Nanobody variants against the PEX13 SH3 domain

The binder, a nanobody, covers a surface of the SH3 domain of rat peroxisomal membrane protein PEX13 where aromatic and other nonpolar side chains lie beside an acidic loop. All structures and binding effects described here are computed, not measured.

Target sequence: DDHVVARAEYDFAAVSDEEISFRAGDMLNLALKEQQPKVRGWLLASLDGQTTGLIPANYVKILGK

Starting binder sequence: EVQLVESGGGVVQPGGSLRLSCAASGFTVSDYFMYWYRQAAGIERELIASIYPGGDTRYVDSVKGRFTISRDNSENTMYLQMNSLRAEDTGLYYCAAKDPDDSSRGAYWGQGTLVTVSS

Predicted complex (target, then binder):
Amino acid sequence: DDHVVARAEYDFAAVSDEEISFRAGDMLNLALKEQQPKVRGWLLASLDGQTTGLIPANYVKILGK
Amino acid sequence: EVQLVESGGGVVQPGGSLRLSCAASGFTVSDYFMYWYRQAAGIERELIASIYPGGDTRYVDSVKGRFTISRDNSENTMYLQMNSLRAEDTGLYYCAAKDPDDSSRGAYWGQGTLVTVSS
Repeated sequence: DDHVVARAEYDFAAVSDEEISFRAGDMLNLALKEQQPKVRGWLLASLDGQTTGLIPANYVKILGK
Repeated sequence: EVQLVESGGGVVQPGGSLRLSCAASGFTVSDYFMYWYRQAAGIERELIASIYPGGDTRYVDSVKGRFTISRDNSENTMYLQMNSLRAEDTGLYYCAAKDPDDSSRGAYWGQGTLVTVSS
């Protein structure tokens, strides 16, 4: 699938088990629109294609496909 | 201020049912990520069910089909309906809540309510 890619602008430490942690500069693949949980400010994404979880949208810059 | 108070724990036989309640104050339950966790003796606390502001629910495999998370906005309370209980469900059950608008703040936690499943 053609995933939208985002770059982390800040470090984030997950505070629930459904979130994932990342560091500034990490590249994240956003889940397809139909898979997104429809919670404003949060996106479902994967780090390195293996770890999937919720990320705060305001911590990343969306780069496009 | 945010507070969460669990209730409804007790002793039940295997195959029995309990409903846990999590009364919330300081926020509206439909506005927050809401969770149930459990902790058995000697084991780290485990997320078992989630309900999102939009109403989506998620469960770990060990409870799917047996447990149902829900909420009642008029009572500002989240529930966990536990059916077909097993000995391995024994533990301290916590509710937790996370403000989706403050991603850096940790979750708020209740005190826990004990569930014992034994013959």

Numbering runs sequentially along each chain and follows no antibody scheme. Every mutation is in the binder, and each variant is built on and compared with the current lead, the best design so far.

Variant 1. Problem: The starting design has no reliable pose, so the contacts of S103 in CDR3 are unknown. What does S103P do? Solution: It ranks far higher and becomes the current lead. P103 rests against target W42, P56 and Y59. SH3 domains commonly cradle proline rings among aromatic side chains, which probably happens here.

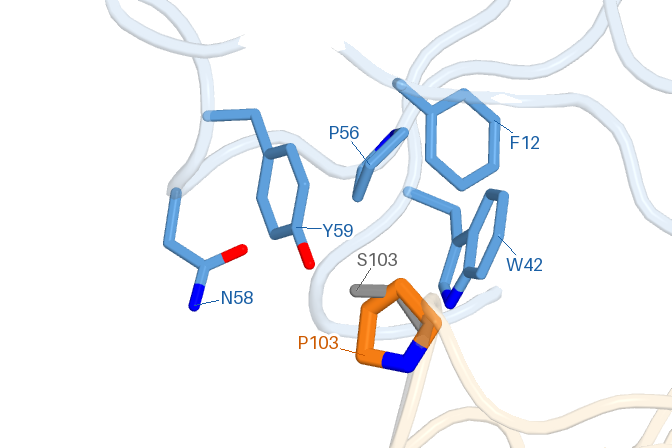
S103P with target F12, W42, P56, N58 and Y59, showing the old side chain in gray, the new one in orange and target residues in blue. Only one of the repeated predictions is pictured each time, with dashes for its possible hydrogen bonds; the text follows the consensus of the predictions, so the two can differ.

Variant 2. Problem: S104 in CDR3 only grazes target Y59. How does S104P fare? Solution: It brings a predicted gain and is kept. P104 brushes target F12, V15 and Y59, while binder P103 gains contact with F12. The added proline may stiffen the loop and seat its neighbor better.

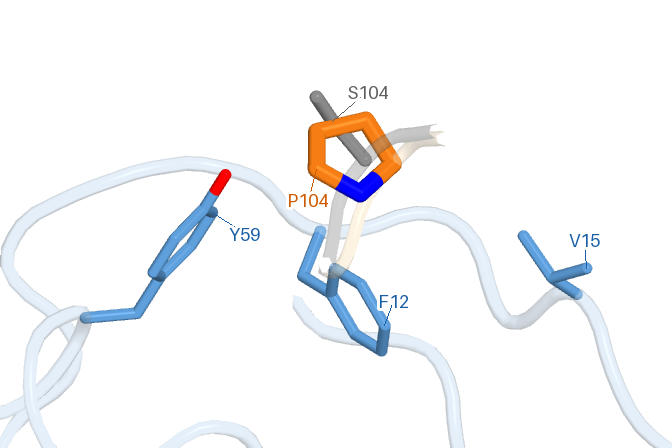
S104P with target F12, V15 and Y59.

Variant 3. Problem: K98 in CDR3 lies against target V15, E19 and W42, forming a salt bridge with E19. What follows from K98R? Solution: The ranking is about the same, and K98 stays. Arginine keeps V15 and the salt bridge but loses W42, and binder P103 loses target F12. Either positive side chain seems able to serve E19.

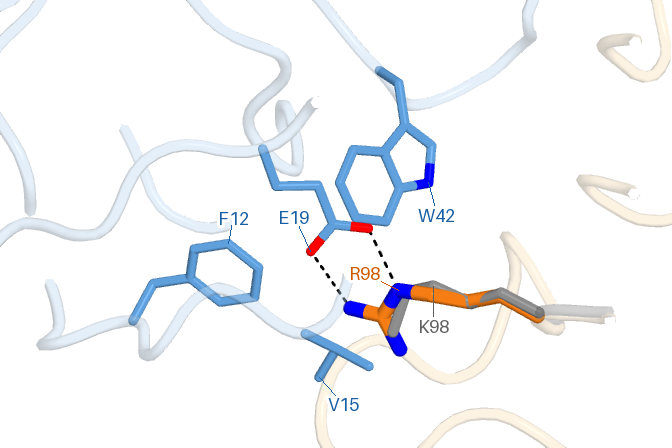
K98R with target F12, V15, E19 and W42.

Variant 4. Problem: P104 in CDR3 lightly touches target F12, V15 and Y59. How does P104L compare? Solution: It ranks lower and is dropped. Leucine makes fuller contact with F12 and Y59, but binder P103 loses F12. Supporting P103 appears to matter more here than direct contact.

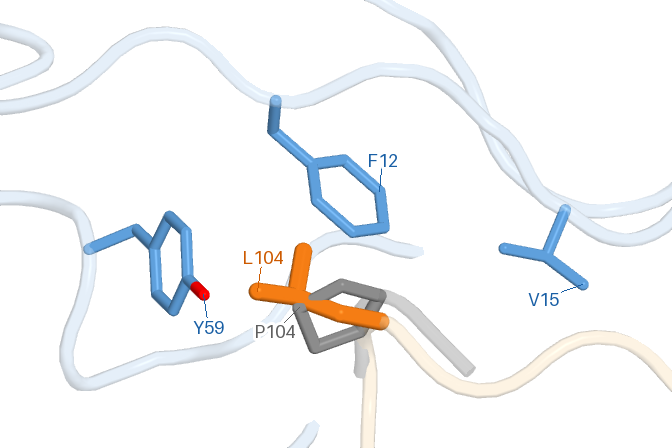
P104L with target F12, V15 and Y59.

Variant 5. Problem: F33 in CDR1 sits against target V39, W42 and L54. What happens with F33G? Solution: The predicted loss is large, so F33 remains. The variant has no dependable pose, probably because removing the ring leaves this nonpolar patch uncovered.

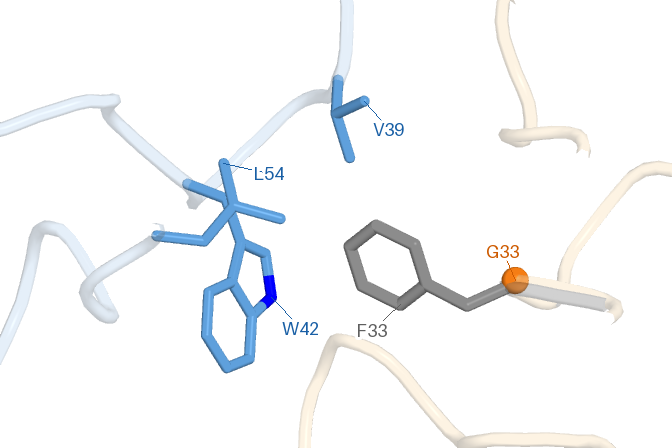
F33G laid onto the current lead's pose, with target V39, W42 and L54.

Variant 6. Problem: A107 in CDR3 just reaches target V15. What is the effect of A107L? Solution: The variant is predicted to bind more tightly, making S103P+S104P+A107L the current lead. Leucine settles against V15, and its greater length likely buries more of that nonpolar side chain.

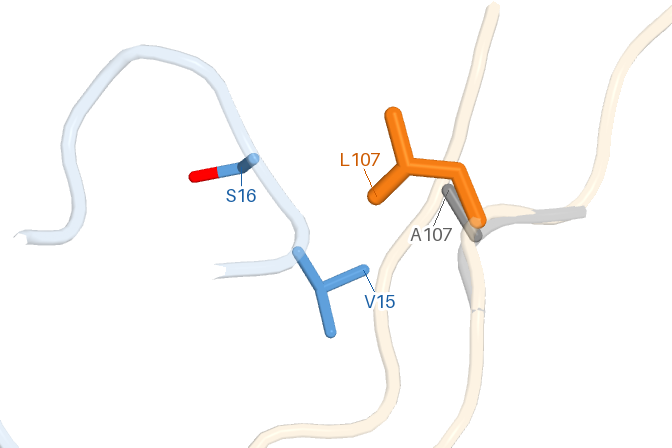
A107L with target V15 and S16.

Variant 7. Problem: P53 in CDR2 contacts target V39. Where does P53L rank? Solution: It ranks far worse and is set aside. No trustworthy pose emerges. Since leucine is also nonpolar, the compact shape or backbone restraint of proline may be what counts.

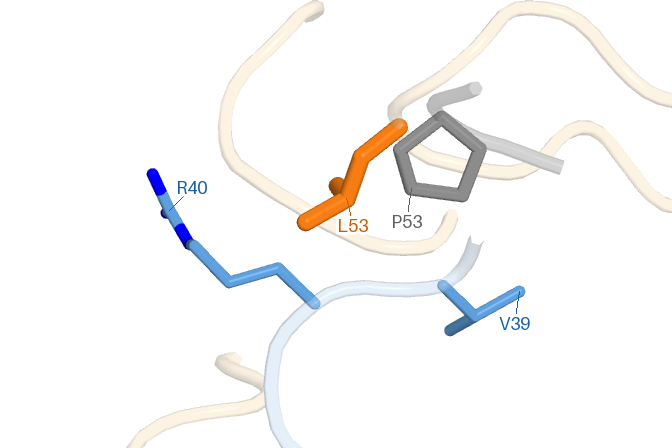
P53L with target V39 and R40.

Variant 8. Problem: R58 in CDR2 makes only glancing contact with target E18. What does R58A change? Solution: Binding is predicted to be weaker, and R58 is retained. Alanine still skims E18, while binder Y52 loses target L54. Arginine may offer a helpful positive charge near the acidic loop, or help position Y52.

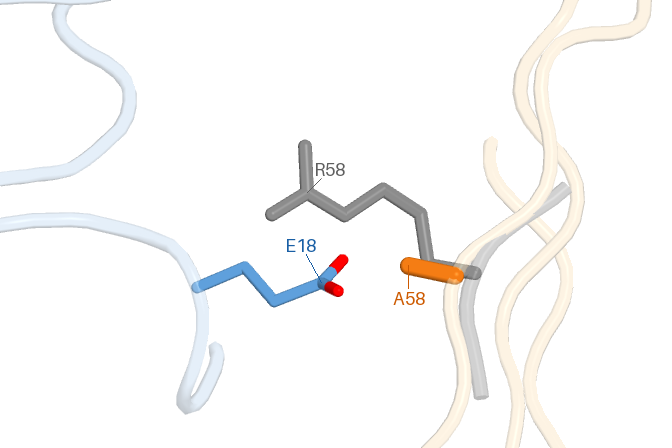
R58A with target E18.

Variant 9. Problem: The ring of F33 in CDR1 covers target V39, W42 and L54. How does F33I do? Solution: It ranks far lower and is discarded. Isoleucine holds only V39. Binder Y52, K98 and L107 lose packing against target L54, E19 and V15 respectively, although binder Y35 gains target E18 and L107 gains target S16. A shorter, branched side chain seems unable to span the patch.

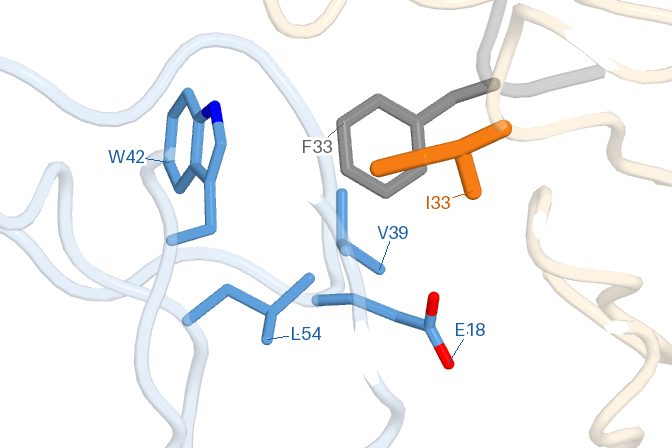
F33I with target E18, V39, W42 and L54.

Variant 10. Problem: With binder F33 again on target V39, W42 and L54, what comes of F33W? Solution: A large predicted loss leaves the current lead in place. Tryptophan keeps those contacts and adds target E19, and binder Y35 gains a hydrogen bond to target E18. However, binder Y52 loses target P37 and L54, and binder P53 loses V39. The larger ring probably crowds CDR2 away.

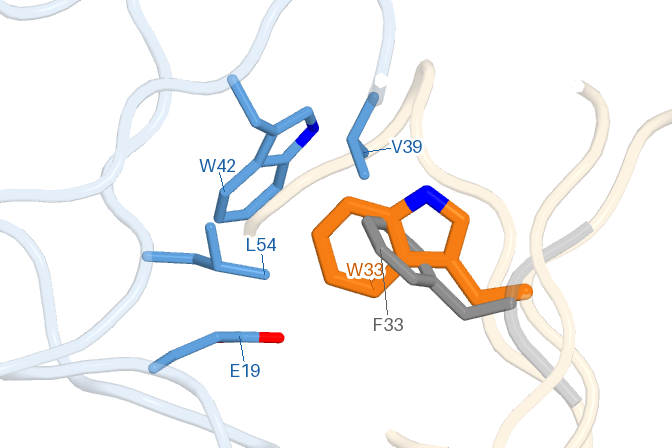
F33W with target E19, V39, W42 and L54.

Variant 11. Problem: P103 in CDR3 nestles among target F12, W42, P56 and Y59. What does P103I do? Solution: It ranks worse, so proline stays. Isoleucine meets the same residues and binder L107 gains target S16, so the contacts do not explain the result. Proline's ring shape or rigidity may be the difference.

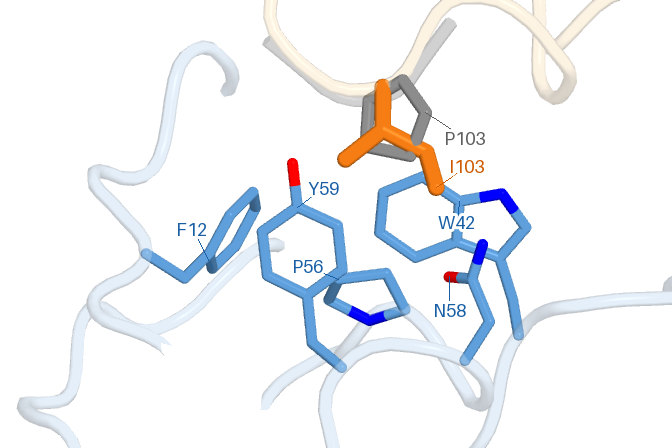
P103I with target F12, W42, P56, N58 and Y59.

Variant 12. Problem: S50 in CDR2 forms a hydrogen bond with target E18. How does S50H fare? Solution: The variant is predicted to bind far more weakly and is not kept. Histidine touches E18 without that bond, and binder Y52 loses both its hydrogen bond and its packing with E18. The bulkier residue likely disrupts a close polar fit.

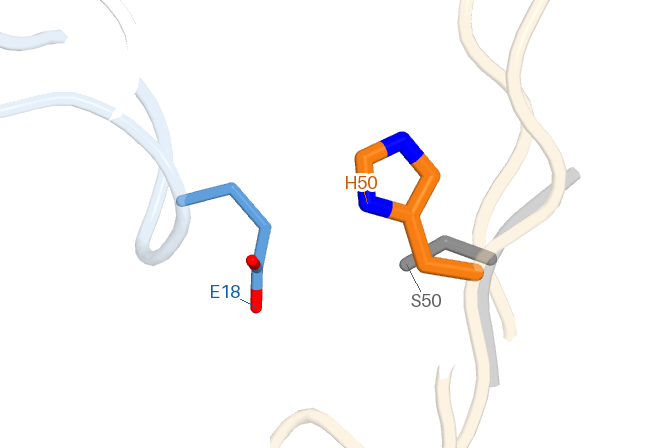
S50H with target E18.

Variant 13. Problem: The hydrogen-bond partner of binder S50, target E18, is negatively charged. Where does S50K rank? Solution: It falls far below the current lead, and serine remains. Lysine forms a salt bridge with E18. Binder Y35 gains packing and a hydrogen bond there, and binder L107 reaches target S16. Yet binder L47, Y52 and K98 lose packing against target E18, L54 and E19 respectively. As with histidine, size seems to be the obstacle, even with a complementary charge.

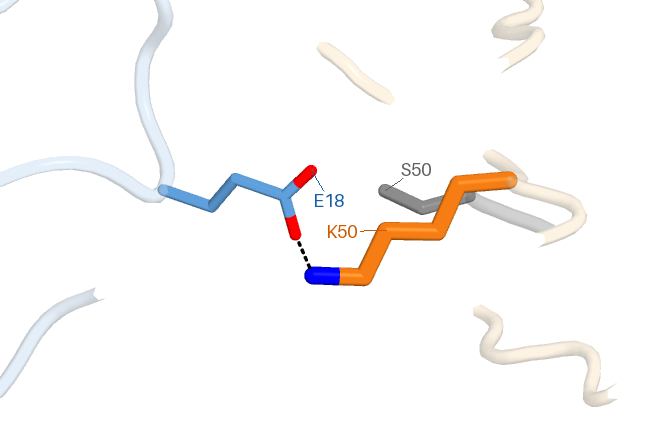
S50K with target E18.

Variant 14. Problem: D56 in CDR2 has marginal contact with target P37 and K38. What follows from D56L? Solution: Predicted binding is essentially unchanged, and the mutation is not carried forward. Leucine leans more fully on P37, but that contact may be too peripheral to matter.

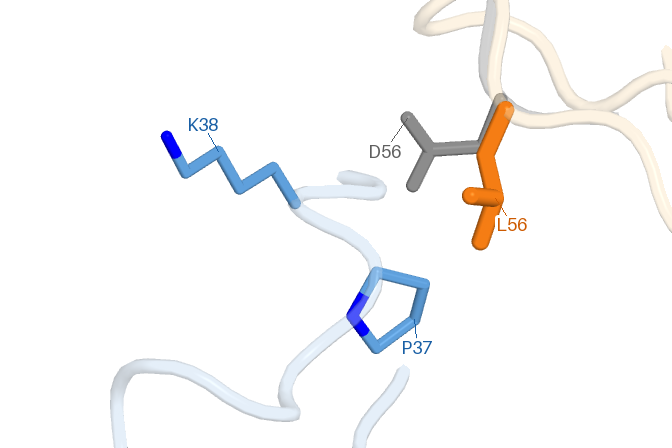
D56L with target P37 and K38.

Variant 15. Problem: G106 in CDR3 grazes target V15. What happens with G106L? Solution: It ranks far worse, and glycine is kept. The variant cannot be placed reliably, so no contacts explain the result. The loop may need glycine's backbone freedom, or lack room for a side chain.

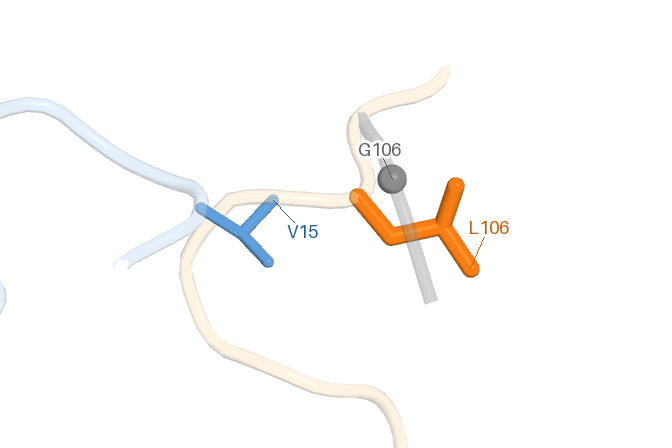
G106L laid onto the current lead's pose, with target V15.

Variant 16. Problem: P103 in CDR3 lies against target F12, W42, P56 and Y59. How does P103E compare? Solution: It gives a large predicted loss and is dropped. As with serine at this position, no convincing pose is found. Burying a charge in this largely nonpolar site is probably costly.

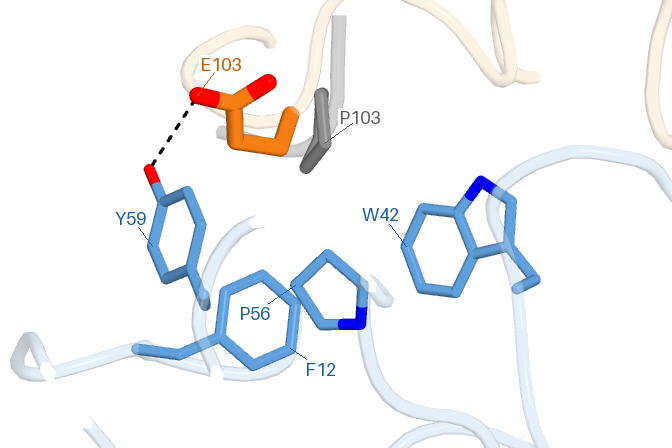
P103E with target F12, W42, P56 and Y59.

The best design overall is S103P+S104P+A107L, which ranks far higher than the start and has a confidently predicted interface.

Final binder sequence: EVQLVESGGGVVQPGGSLRLSCAASGFTVSDYFMYWYRQAAGIERELIASIYPGGDTRYVDSVKGRFTISRDNSENTMYLQMNSLRAEDTGLYYCAAKDPDDPPRGLYWGQGTLVTVSS

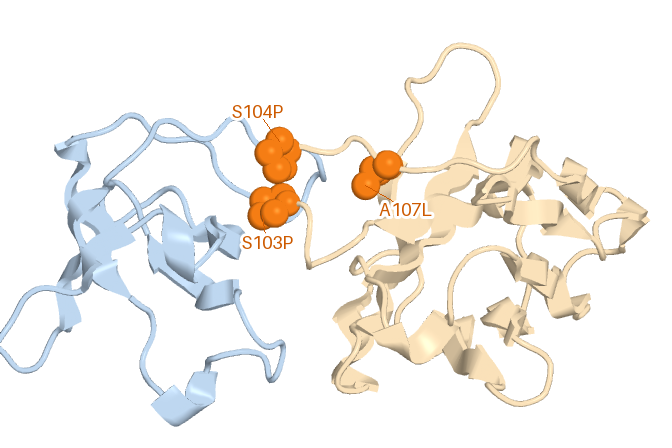
The whole final complex, with the target in pale blue, the binder in pale orange and the side chains of S103P+S104P+A107L as orange spheres.

Against this target, the predictions favor a proline at binder position 103, set among target F12, W42, P56 and Y59, with another proline at 104 to support it. They also favor leucine at 107 against target V15, phenylalanine at 33 across target V39, W42 and L54, and proline at 53 beside V39.

Along the acidic loop, they favor closely fitted polar partners: a small serine at binder position 50 that joins binder Y52 in hydrogen bonding to target E18, a positive side chain at 98 for target E19, and arginine at 58. The modelled interface also has binder Y37 hydrogen bonding to target D17, binder L47 against target D17 and E18, and a backbone hydrogen bond from binder P100 to target W42, though no variant tests these positions.

The predictions argue against shrinking or enlarging binder F33, replacing the prolines at 53, 103 or 104, and putting bulky residues at 50 or 106. A negative charge at 103 is especially disfavored. An added contact, even a salt bridge, is not expected to help when neighboring residues lose their own fit.